# Nanobody mutations against an actinomycete PqqD family chaperone

The target is a lasso peptide biosynthesis PqqD family chaperone from Actinomycetes.

Target sequence: MIVRLRSTVTIADTEDGVVLLDRRTGRYFQLNVTGSQILRTLLDGSTIDAAVTALTASHGIGQDRARADVGKLIDRLSRARLVAVS

Starting nanobody (the binder, numbered sequentially): QVQLVETGGGLVQAGGSLRLSCAASGNTSRINAAGWFRQAPGKQRELVAAIIGDRVLAYADSVKGRFTISRDNTKGSVYLQMNSLKPEDTAVYYCAAALWRRELGRLNYWGRGTQVTVSS

This is the structural model for those sequences.
Amino acid sequence: MIVRLRSTVTIADTEDGVVLLDRRTGRYFQLNVTGSQILRTLLDGSTIDAAVTALTASHGIGQDRARADVGKLIDRLSRARLVAVS
Amino acid sequence: QVQLVETGGGLVQAGGSLRLSCAASGNTSRINAAGWFRQAPGKQRELVAAIIGDRVLAYADSVKGRFTISRDNTKGSVYLQMNSLKPEDTAVYYCAAALWRRELGRLNYWGRGTQVTVSS
Repeated sequence: MIVRLRSTVTIADTEDGVVLLDRRTGRYFQLNVTGSQILRTLLDGSTIDAAVTALTASHGIGQDRARADVGKLIDRLSRARLVAVS
Repeated sequence: QVQLVETGGGLVQAGGSLRLSCAASGNTSRINAAGWFRQAPGKQRELVAAIIGDRVLAYADSVKGRFTISRDNTKGSVYLQMNSLKPEDTAVYYCAAALWRRELGRLNYWGRGTQVTVSS
């Protein structure tokens, strides 16, 4: 699975994480520290498994919980049409 | 119910400056995110600048270093300071905003626009 920003989407750093903004529609999504880590790992070309591993390493949470969190984030961003999943 | 009103547009010579203002009717302090968009004749509307809270999210490449978006949290107004204006900046400028804090949001409220014309 490959996750990438849609071509109209800008990413901006904030104090608390990142914001994705679609320049065409004005839709935006605010990510906290954890969500920003997940997104940056996936945008860097890493697999879902690598993102899950990075999250468990960073926060000491179980693999099943980390996988659920990663999957939920991808689904929310895809439904908002901020990322494309291939 | 909520309407956005742009002011500050007009005719200015190249190299000049204008300051656009955007205010919500009803003076709601719940504006969470705002942006300025522009549309020149025959072109698609484009994002010029966007801000959420007190953080600037974006500037269009063509305006970086010349335009500054800001907001007055006390009054709830959003501003676009436009310096070193060029004829290419000629467009109708629209203010757009989202009123409530949301993890996932959209700039749903739009003004009617204000014309900016830069003469060469």

Nothing here is measured in a laboratory: all structures and outcomes are computed predictions.

## p.Ile52Phe + p.Leu57Asp

In binder CDR2, Ile52 rests against target Tyr28 and Gln30, and Leu57 against target Ala12, Val19 and Leu21. The predicted effect of this mutant is detrimental, so the starting sequence remains the working design. No reliable pose emerges. A carboxylate probably suits that nonpolar patch poorly, although the bulkier Phe52 may contribute.

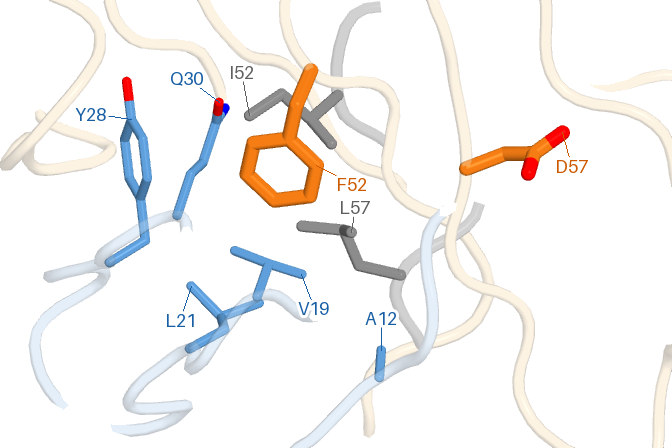
Close-up of p.Ile52Phe + p.Leu57Asp with target Ala12, Val19, Leu21, Tyr28 and Gln30, showing old side chains in gray, new ones in orange and target residues in blue. Here and below, any dashes link polar atoms that lie close in one sampled model; the text goes by what most predictions agree on, which may be fewer bonds.

## p.Leu57Ala + p.Leu107Val

Binder Leu57 covers the nonpolar patch, while Leu107 in CDR3 lies against target Gly26 and shares a backbone hydrogen bond with it. Binding is expected to decrease sharply relative to the working design. The complex cannot be modeled with confidence. Both side chains shrink, so lost packing is a plausible cause.

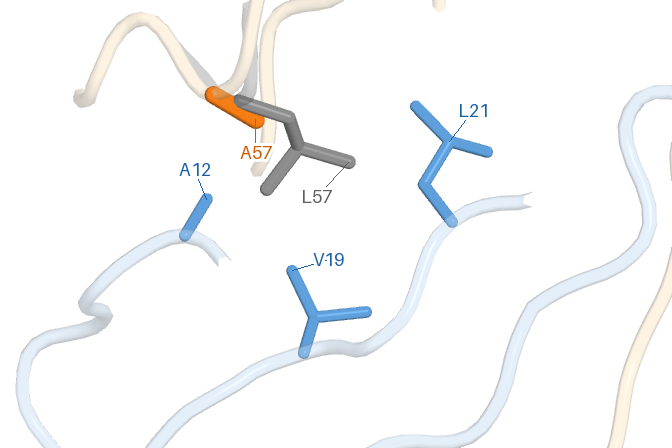
Close-up of p.Leu57Ala with target Ala12, Val19 and Leu21.

## p.Trp100Ile + p.Gly105Val

In CDR3, Trp100 only grazes target Tyr28, whereas Gly105 pairs with it backbone to backbone. The mutations appear to impair modeled binding severely. The docking is uncertain, perhaps because a branched side chain crowds the backbone pairing, or because the loop needs its tryptophan.

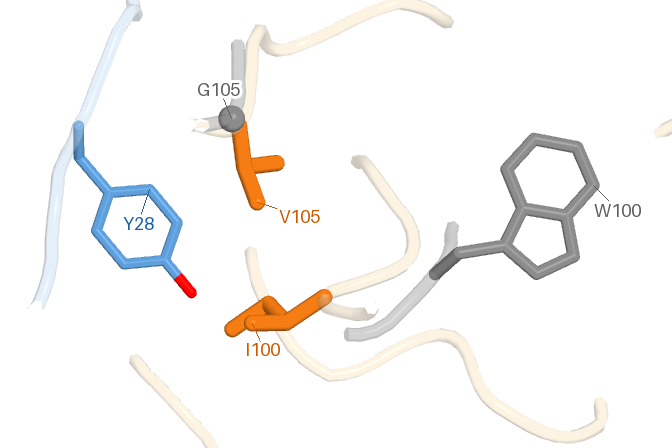
Close-up of p.Trp100Ile + p.Gly105Val with target Tyr28.

## p.Leu57Lys + p.Arg102Met

Binder Leu57 contacts target Ala12, Val19 and Leu21, and Arg102 in CDR3 makes a backbone hydrogen bond to target Gln30. This is likely a much poorer binder than the working design. No dependable pose results. Acidic, small and basic replacements for Leu57 all accompany losses, suggesting a need for hydrophobic bulk, though none is tested alone.

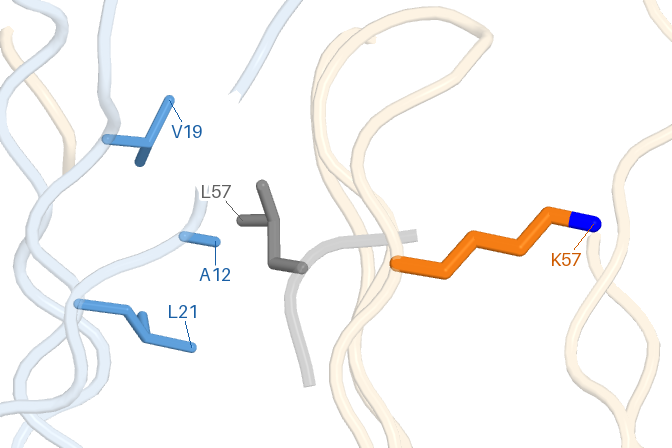
Close-up of p.Leu57Lys, overlaid on the earlier design's pose, with target Ala12, Val19 and Leu21.

## p.Leu104Asp + p.Arg106Thr

In CDR3, Leu104 nestles among target Arg27, Phe29 and the helical Ala80, and Arg106 lies against the like-charged target Arg27. The prediction for the pair is unfavorable. Asp104 forms a salt bridge with Arg27 and still touches Phe29, but loses Ala80. Thr106 stays against Arg27, which gains a hydrogen bond from the binder's Gly105 backbone. The new polar contacts apparently do not repay the lost hydrophobic fit.

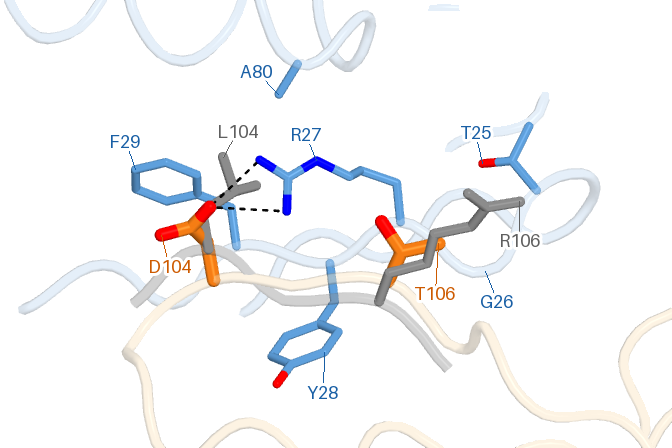
Close-up of p.Leu104Asp + p.Arg106Thr with target Thr25, Gly26, Arg27, Tyr28, Phe29 and Ala80.

## p.Asn32Ala + p.Glu103Leu

Asn32 in CDR1 hydrogen-bonds to target Tyr28. Glu103 in CDR3 leans on target Phe29, pairs with the Gln30 backbone and forms a salt bridge with Arg76. Binding is expected to fall below that of the working design. Ala32 has no lasting contact, and Leu103 keeps only the backbone bond. Losing the charge pair with the target helix is a likely cost, though the two mutations cannot be separated.

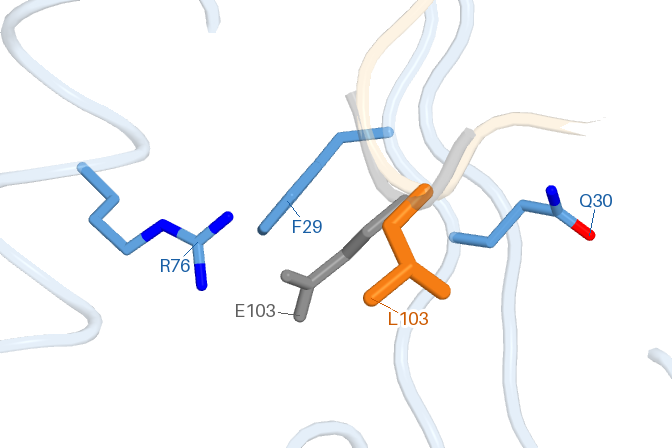
Close-up of p.Glu103Leu with target Phe29, Gln30 and Arg76.

## p.Leu104Ile + p.Arg106Tyr

Binder Leu104 sits among target Arg27, Phe29 and Ala80, with binder Arg106 also against Arg27. In the model, these mutations weaken binding greatly. No trustworthy pose is found. Isoleucine branches closer to the backbone than leucine, and tyrosine adds a rigid ring; either might fit poorly around Arg27.

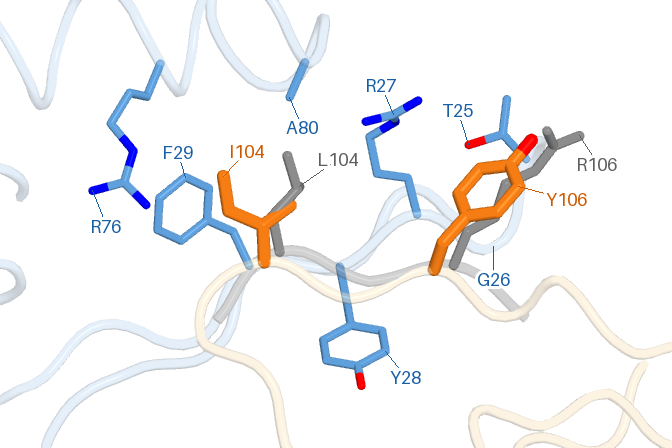
Close-up of p.Leu104Ile + p.Arg106Tyr with target Thr25 through Phe29, Arg76 and Ala80.

## p.Ala58Ile + p.Arg106Gln

Ala58 in CDR2 scarcely reaches target Thr10, and binder Arg106 holds a positive charge beside target Arg27. The mutant is predicted to be a better binder and becomes the working design. Ile58 reaches target Ala12 and Leu21, while Gln106 stays against Arg27 and hydrogen-bonds to the target Thr25 backbone. Binder Val56 gains target Thr14 and takes over Val19 from Leu57. Fuller nonpolar coverage and relief of charge repulsion may both help.

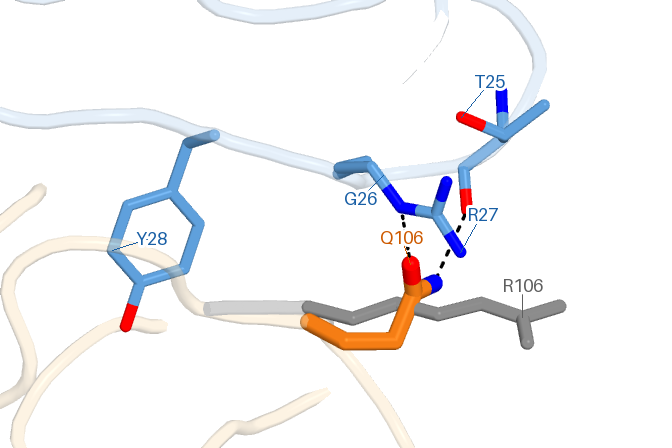
Close-up of p.Arg106Gln with target Thr25, Gly26, Arg27 and Tyr28.

## p.Arg102Gln + p.Gln106Met

Binder Arg102 makes a backbone hydrogen bond to target Gln30, and Gln106 bonds to target Thr25 while lying along Arg27. The computed effect is detrimental. Gln102 preserves its bond, and binder Ile52 gains target Val19. Met106 touches Thr25 and Arg27 without the hydrogen bond, which suggests that this site values an amide over packing alone.

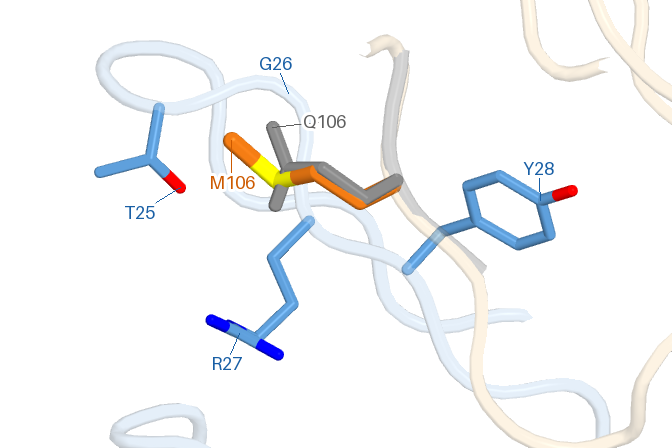
Close-up of p.Gln106Met with target Thr25, Gly26, Arg27 and Tyr28.

## p.Glu103Trp + p.Gly105Ile

Binder Glu103 and Gly105 pair with the target backbone at Gln30 and Tyr28, and Glu103 also engages Phe29 and Arg76. Expected binding drops far below that of the working design. The model settles on no convincing pose. Two bulky residues probably obstruct the strand pairing, and tryptophan cannot supply the salt bridge.

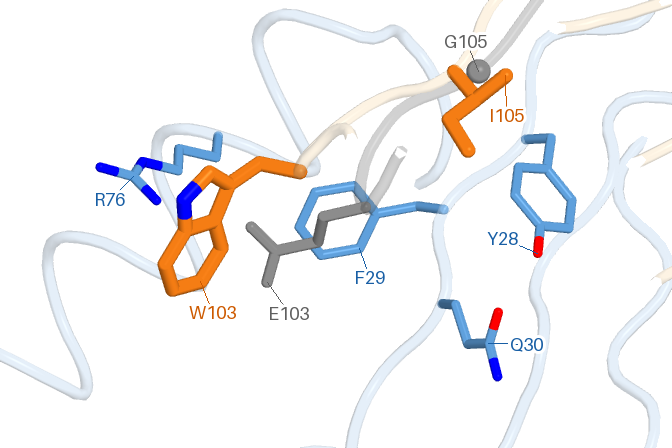
Close-up of p.Glu103Trp + p.Gly105Ile with target Tyr28, Phe29, Gln30 and Arg76.

## p.Arg55Leu + p.Leu104Ile

Arg55 in CDR2 forms a salt bridge with Glu15 in a target loop, and binder Leu104 touches target Arg27, Phe29 and Ala80. The combination appears to impair predicted binding. Leu55 meets target Thr14 instead, and Ile104 retains only Phe29. CDR2 contacts also rearrange: Val56 loses target Thr14 and Val19, Leu57 regains Val19, and Ile58 trades Ala12 for Thr10. Leucine's shape, beyond its hydrophobicity, seems to matter at 104.

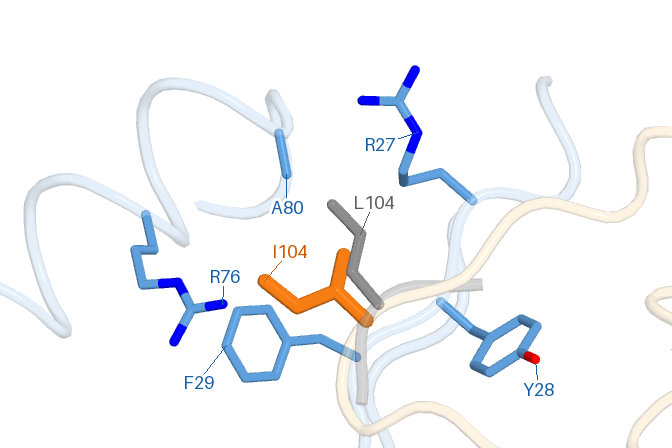
Close-up of p.Leu104Ile with target Arg27, Tyr28, Phe29, Arg76 and Ala80.

## p.Ala50Arg + p.Gln106Phe

Ala50 in CDR2 just brushes target Leu21, and binder Gln106 contacts target Thr25 and Arg27. The result is likely a far poorer binder than the working design. Its placement on the target is unresolved. Arginine may crowd the space beside Leu21, and phenylalanine cannot replace glutamine's hydrogen bond.

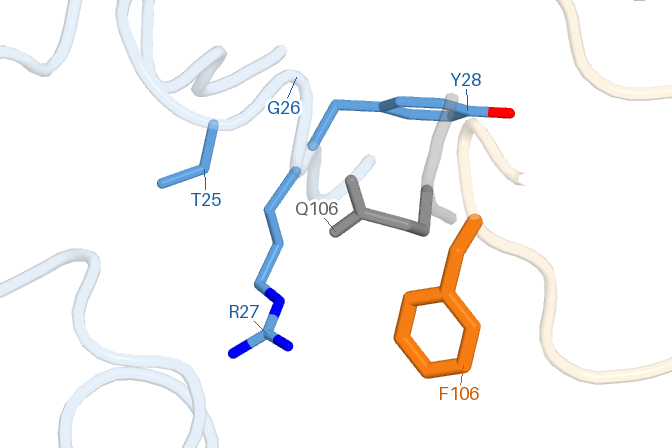
Close-up of p.Gln106Phe, overlaid on the earlier design's pose, with target Thr25 through Tyr28.

## p.Asn32Glu + p.Val56Thr

Binder Asn32 hydrogen-bonds to target Tyr28, and Val56 in CDR2 touches target Thr14 and Val19. The mutant is predicted to be beneficial, and both mutations enter the working design. Glu32 only skims Tyr28 and Gln30, and Thr56 keeps Thr14. Binder Ile52 picks up Val19, and framework Leu47 gains a backbone hydrogen bond with target Arg23. The mutated residues' own contacts do not explain the gain; a subtle reseating might.

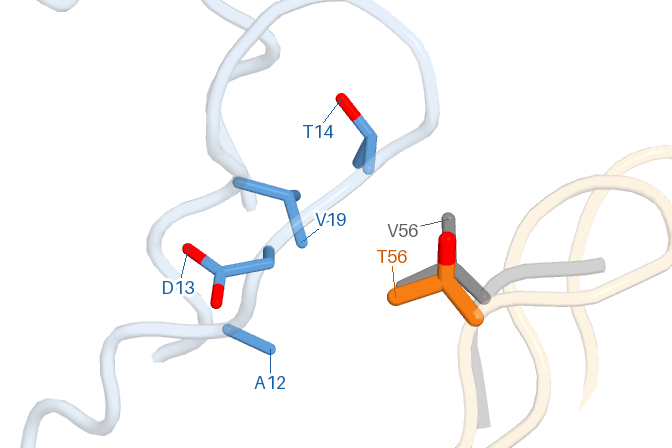
Close-up of p.Val56Thr with target Ala12, Asp13, Thr14 and Val19.

## p.Arg55Asn + p.Gly105Met

Binder Arg55 pairs with the charge of target Glu15, and Gly105 with the backbone of target Tyr28. Binding is expected to decrease relative to the working design. Asn55 makes no stable contact. Met105 keeps the backbone bond and presses against Tyr28, but binder Ala98 loses that residue, and Arg102 and Glu103 both lose their bonds to target Gln30. The added side chain may pry CDR3 off the strand.

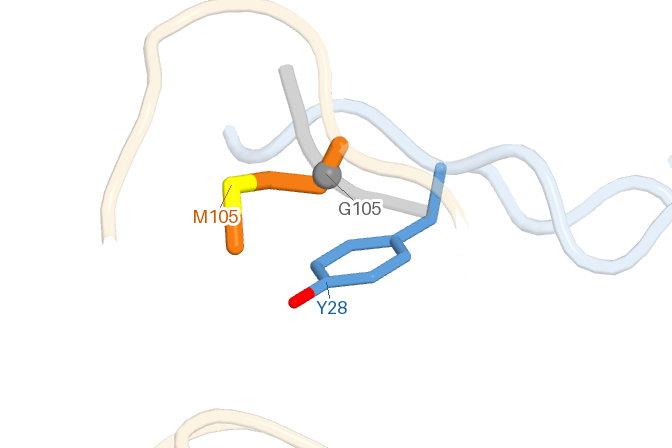
Close-up of p.Gly105Met with target Tyr28.

## p.Ile58Ala + p.Gln106Thr

Binder Ile58 covers target Ala12 and Leu21, and Gln106 reaches target Thr25 and Arg27. Modeled binding is weaker with these mutations. Ala58 loses its contacts, and Thr106 touches only Arg27, probably being too short to bond with Thr25. The binder's Leu47 backbone bond and Arg55 salt bridge also disappear, while Ile52 moves from target Val19 to Gln30 and Leu57 regains Val19.

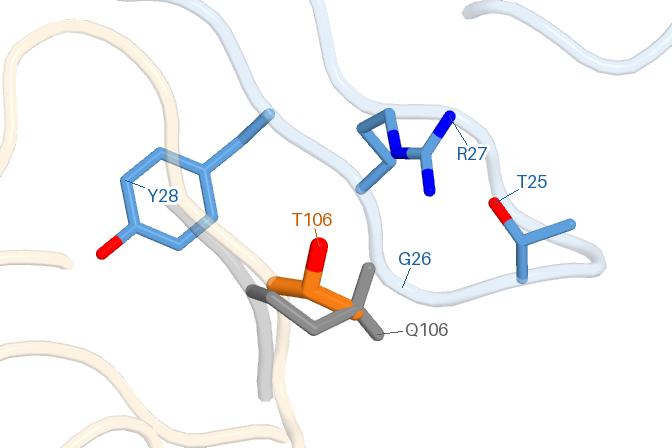
Close-up of p.Gln106Thr with target Thr25, Gly26, Arg27 and Tyr28.

## p.Arg55Tyr + p.Thr56Val

Binder Arg55 forms its salt bridge with target Glu15, next to Thr56 on target Thr14. This mutant is likely a poorer binder than the working design. Tyr55 finds no consistent partner, and Val56 still touches Thr14. The backbone bond between binder Leu47 and target Arg23 is lost, hinting that Thr56 supports the seating that allows it.

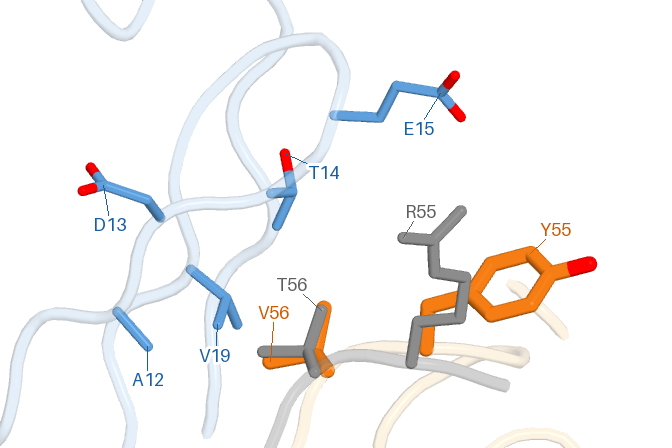
Close-up of p.Arg55Tyr + p.Thr56Val with target Ala12 through Glu15 and Val19.

## p.Glu103Leu + p.Gln106Met

Binder Glu103 engages target Phe29, Gln30 and Arg76, while Gln106 engages Thr25 and Arg27. The predicted effect is strongly detrimental. The binder shifts, leaving Leu103 without steady contact and Met106 on target Tyr28, Phe29 and Gln30. Binder Gly35, Phe37 and Ile52 find new partners, but Leu47, Ile52 and Thr56 lose established contacts. The two polar side chains probably help keep CDR3 in register.

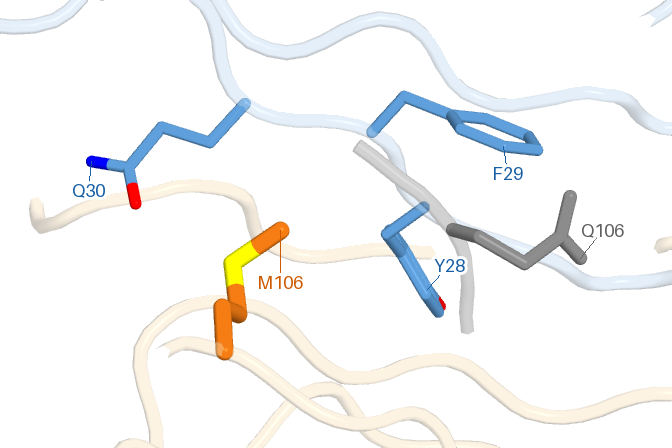
Close-up of p.Gln106Met, with the old binder overlaid on the new pose, showing target Tyr28, Phe29 and Gln30.

## p.Arg55Asn + p.Leu107Met

Binder Arg55 forms a salt bridge with target Glu15, and Leu107 lies on target Gly26, sharing a backbone hydrogen bond. Binding is expected to increase, and this mutant becomes the working design. Asn55 hardly reaches Glu15, so the salt bridge appears dispensable here. Met107 keeps both Gly26 interactions, and binder framework Phe37 now touches Gly26 too. Flexible methionine may allow a closer fit, although its contribution is not isolated.

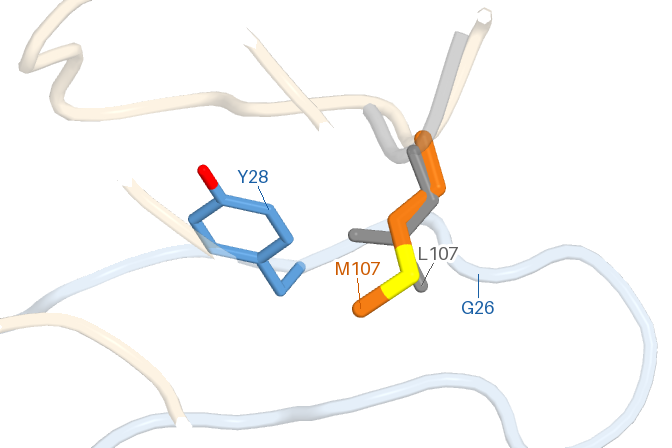
Close-up of p.Leu107Met with target Gly26 and Tyr28.

## p.Thr56Gly + p.Gly105Ser

Binder Thr56 rests on target Thr14, and Gly105 pairs with the target Tyr28 backbone. The mutations appear to reduce predicted binding greatly. Gly56 only grazes Thr14 and Val19. Ser105 keeps the backbone bond and adds contact with Tyr28, but binder Met107 loses its packing against target Gly26. Binder Ile52 and Ile58 gain target Gln30 and Thr10, respectively. Even serine may be too large at 105, and glycine may loosen CDR2.

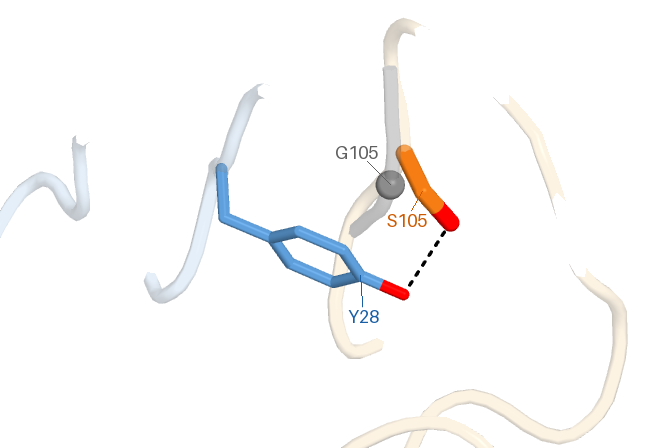
Close-up of p.Gly105Ser with target Tyr28.

## Final design and target preferences

The best design carries p.Asn32Glu + p.Arg55Asn + p.Val56Thr + p.Ala58Ile + p.Arg106Gln + p.Leu107Met. It is predicted to bind far better than the starting nanobody, with a confidently modeled interface.

Final sequence: QVQLVETGGGLVQAGGSLRLSCAASGNTSRIEAAGWFRQAPGKQRELVAAIIGDNTLIYADSVKGRFTISRDNTKGSVYLQMNSLKPEDTAVYYCAAALWRRELGQMNYWGRGTQVTVSS

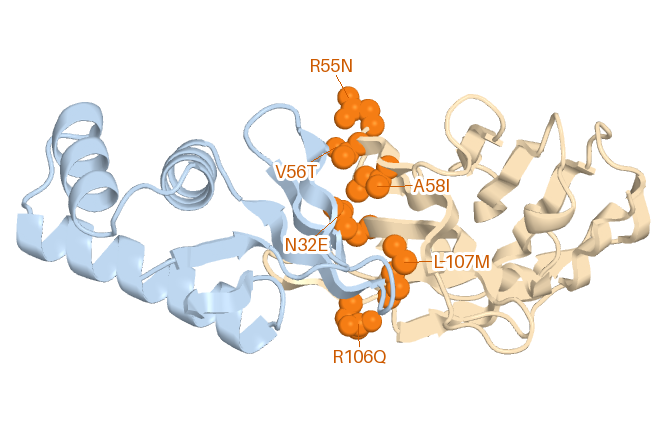
The whole final complex, with the target in pale blue, the binder in pale orange and side chains that differ from the start as orange spheres.

Because mutations are tested in pairs, single-position preferences are inferences. The predictions favor a CDR3 that runs along the target strand, with binder residues 103, 105 and 107 pairing with the backbones of Gln30, Tyr28 and Gly26. They favor glutamate at 103 for target Arg76, leucine at 104 for Arg27, Phe29 and Ala80, and glycine at 105. Position 106 does best with neutral, polar glutamine, which finally hydrogen-bonds to both Thr25 and Arg27, and 107 suits methionine.

In CDR2, the predictions favor aliphatic residues at 52, 57 and 58, near target Val19, Tyr28, Ala12 and Leu21, with threonine at 56 against Thr14. Framework Phe37 and Leu47 add contacts with target Gly26, Leu21 and Arg23. Neither the hydrogen bond from binder position 32 nor the salt bridge from 55 appears essential.

The predictions disfavor any tested side chain at binder position 105, hydrophobic or aromatic replacements at 103 and 106, isoleucine or aspartate at 104, and charged or very small residues at 57.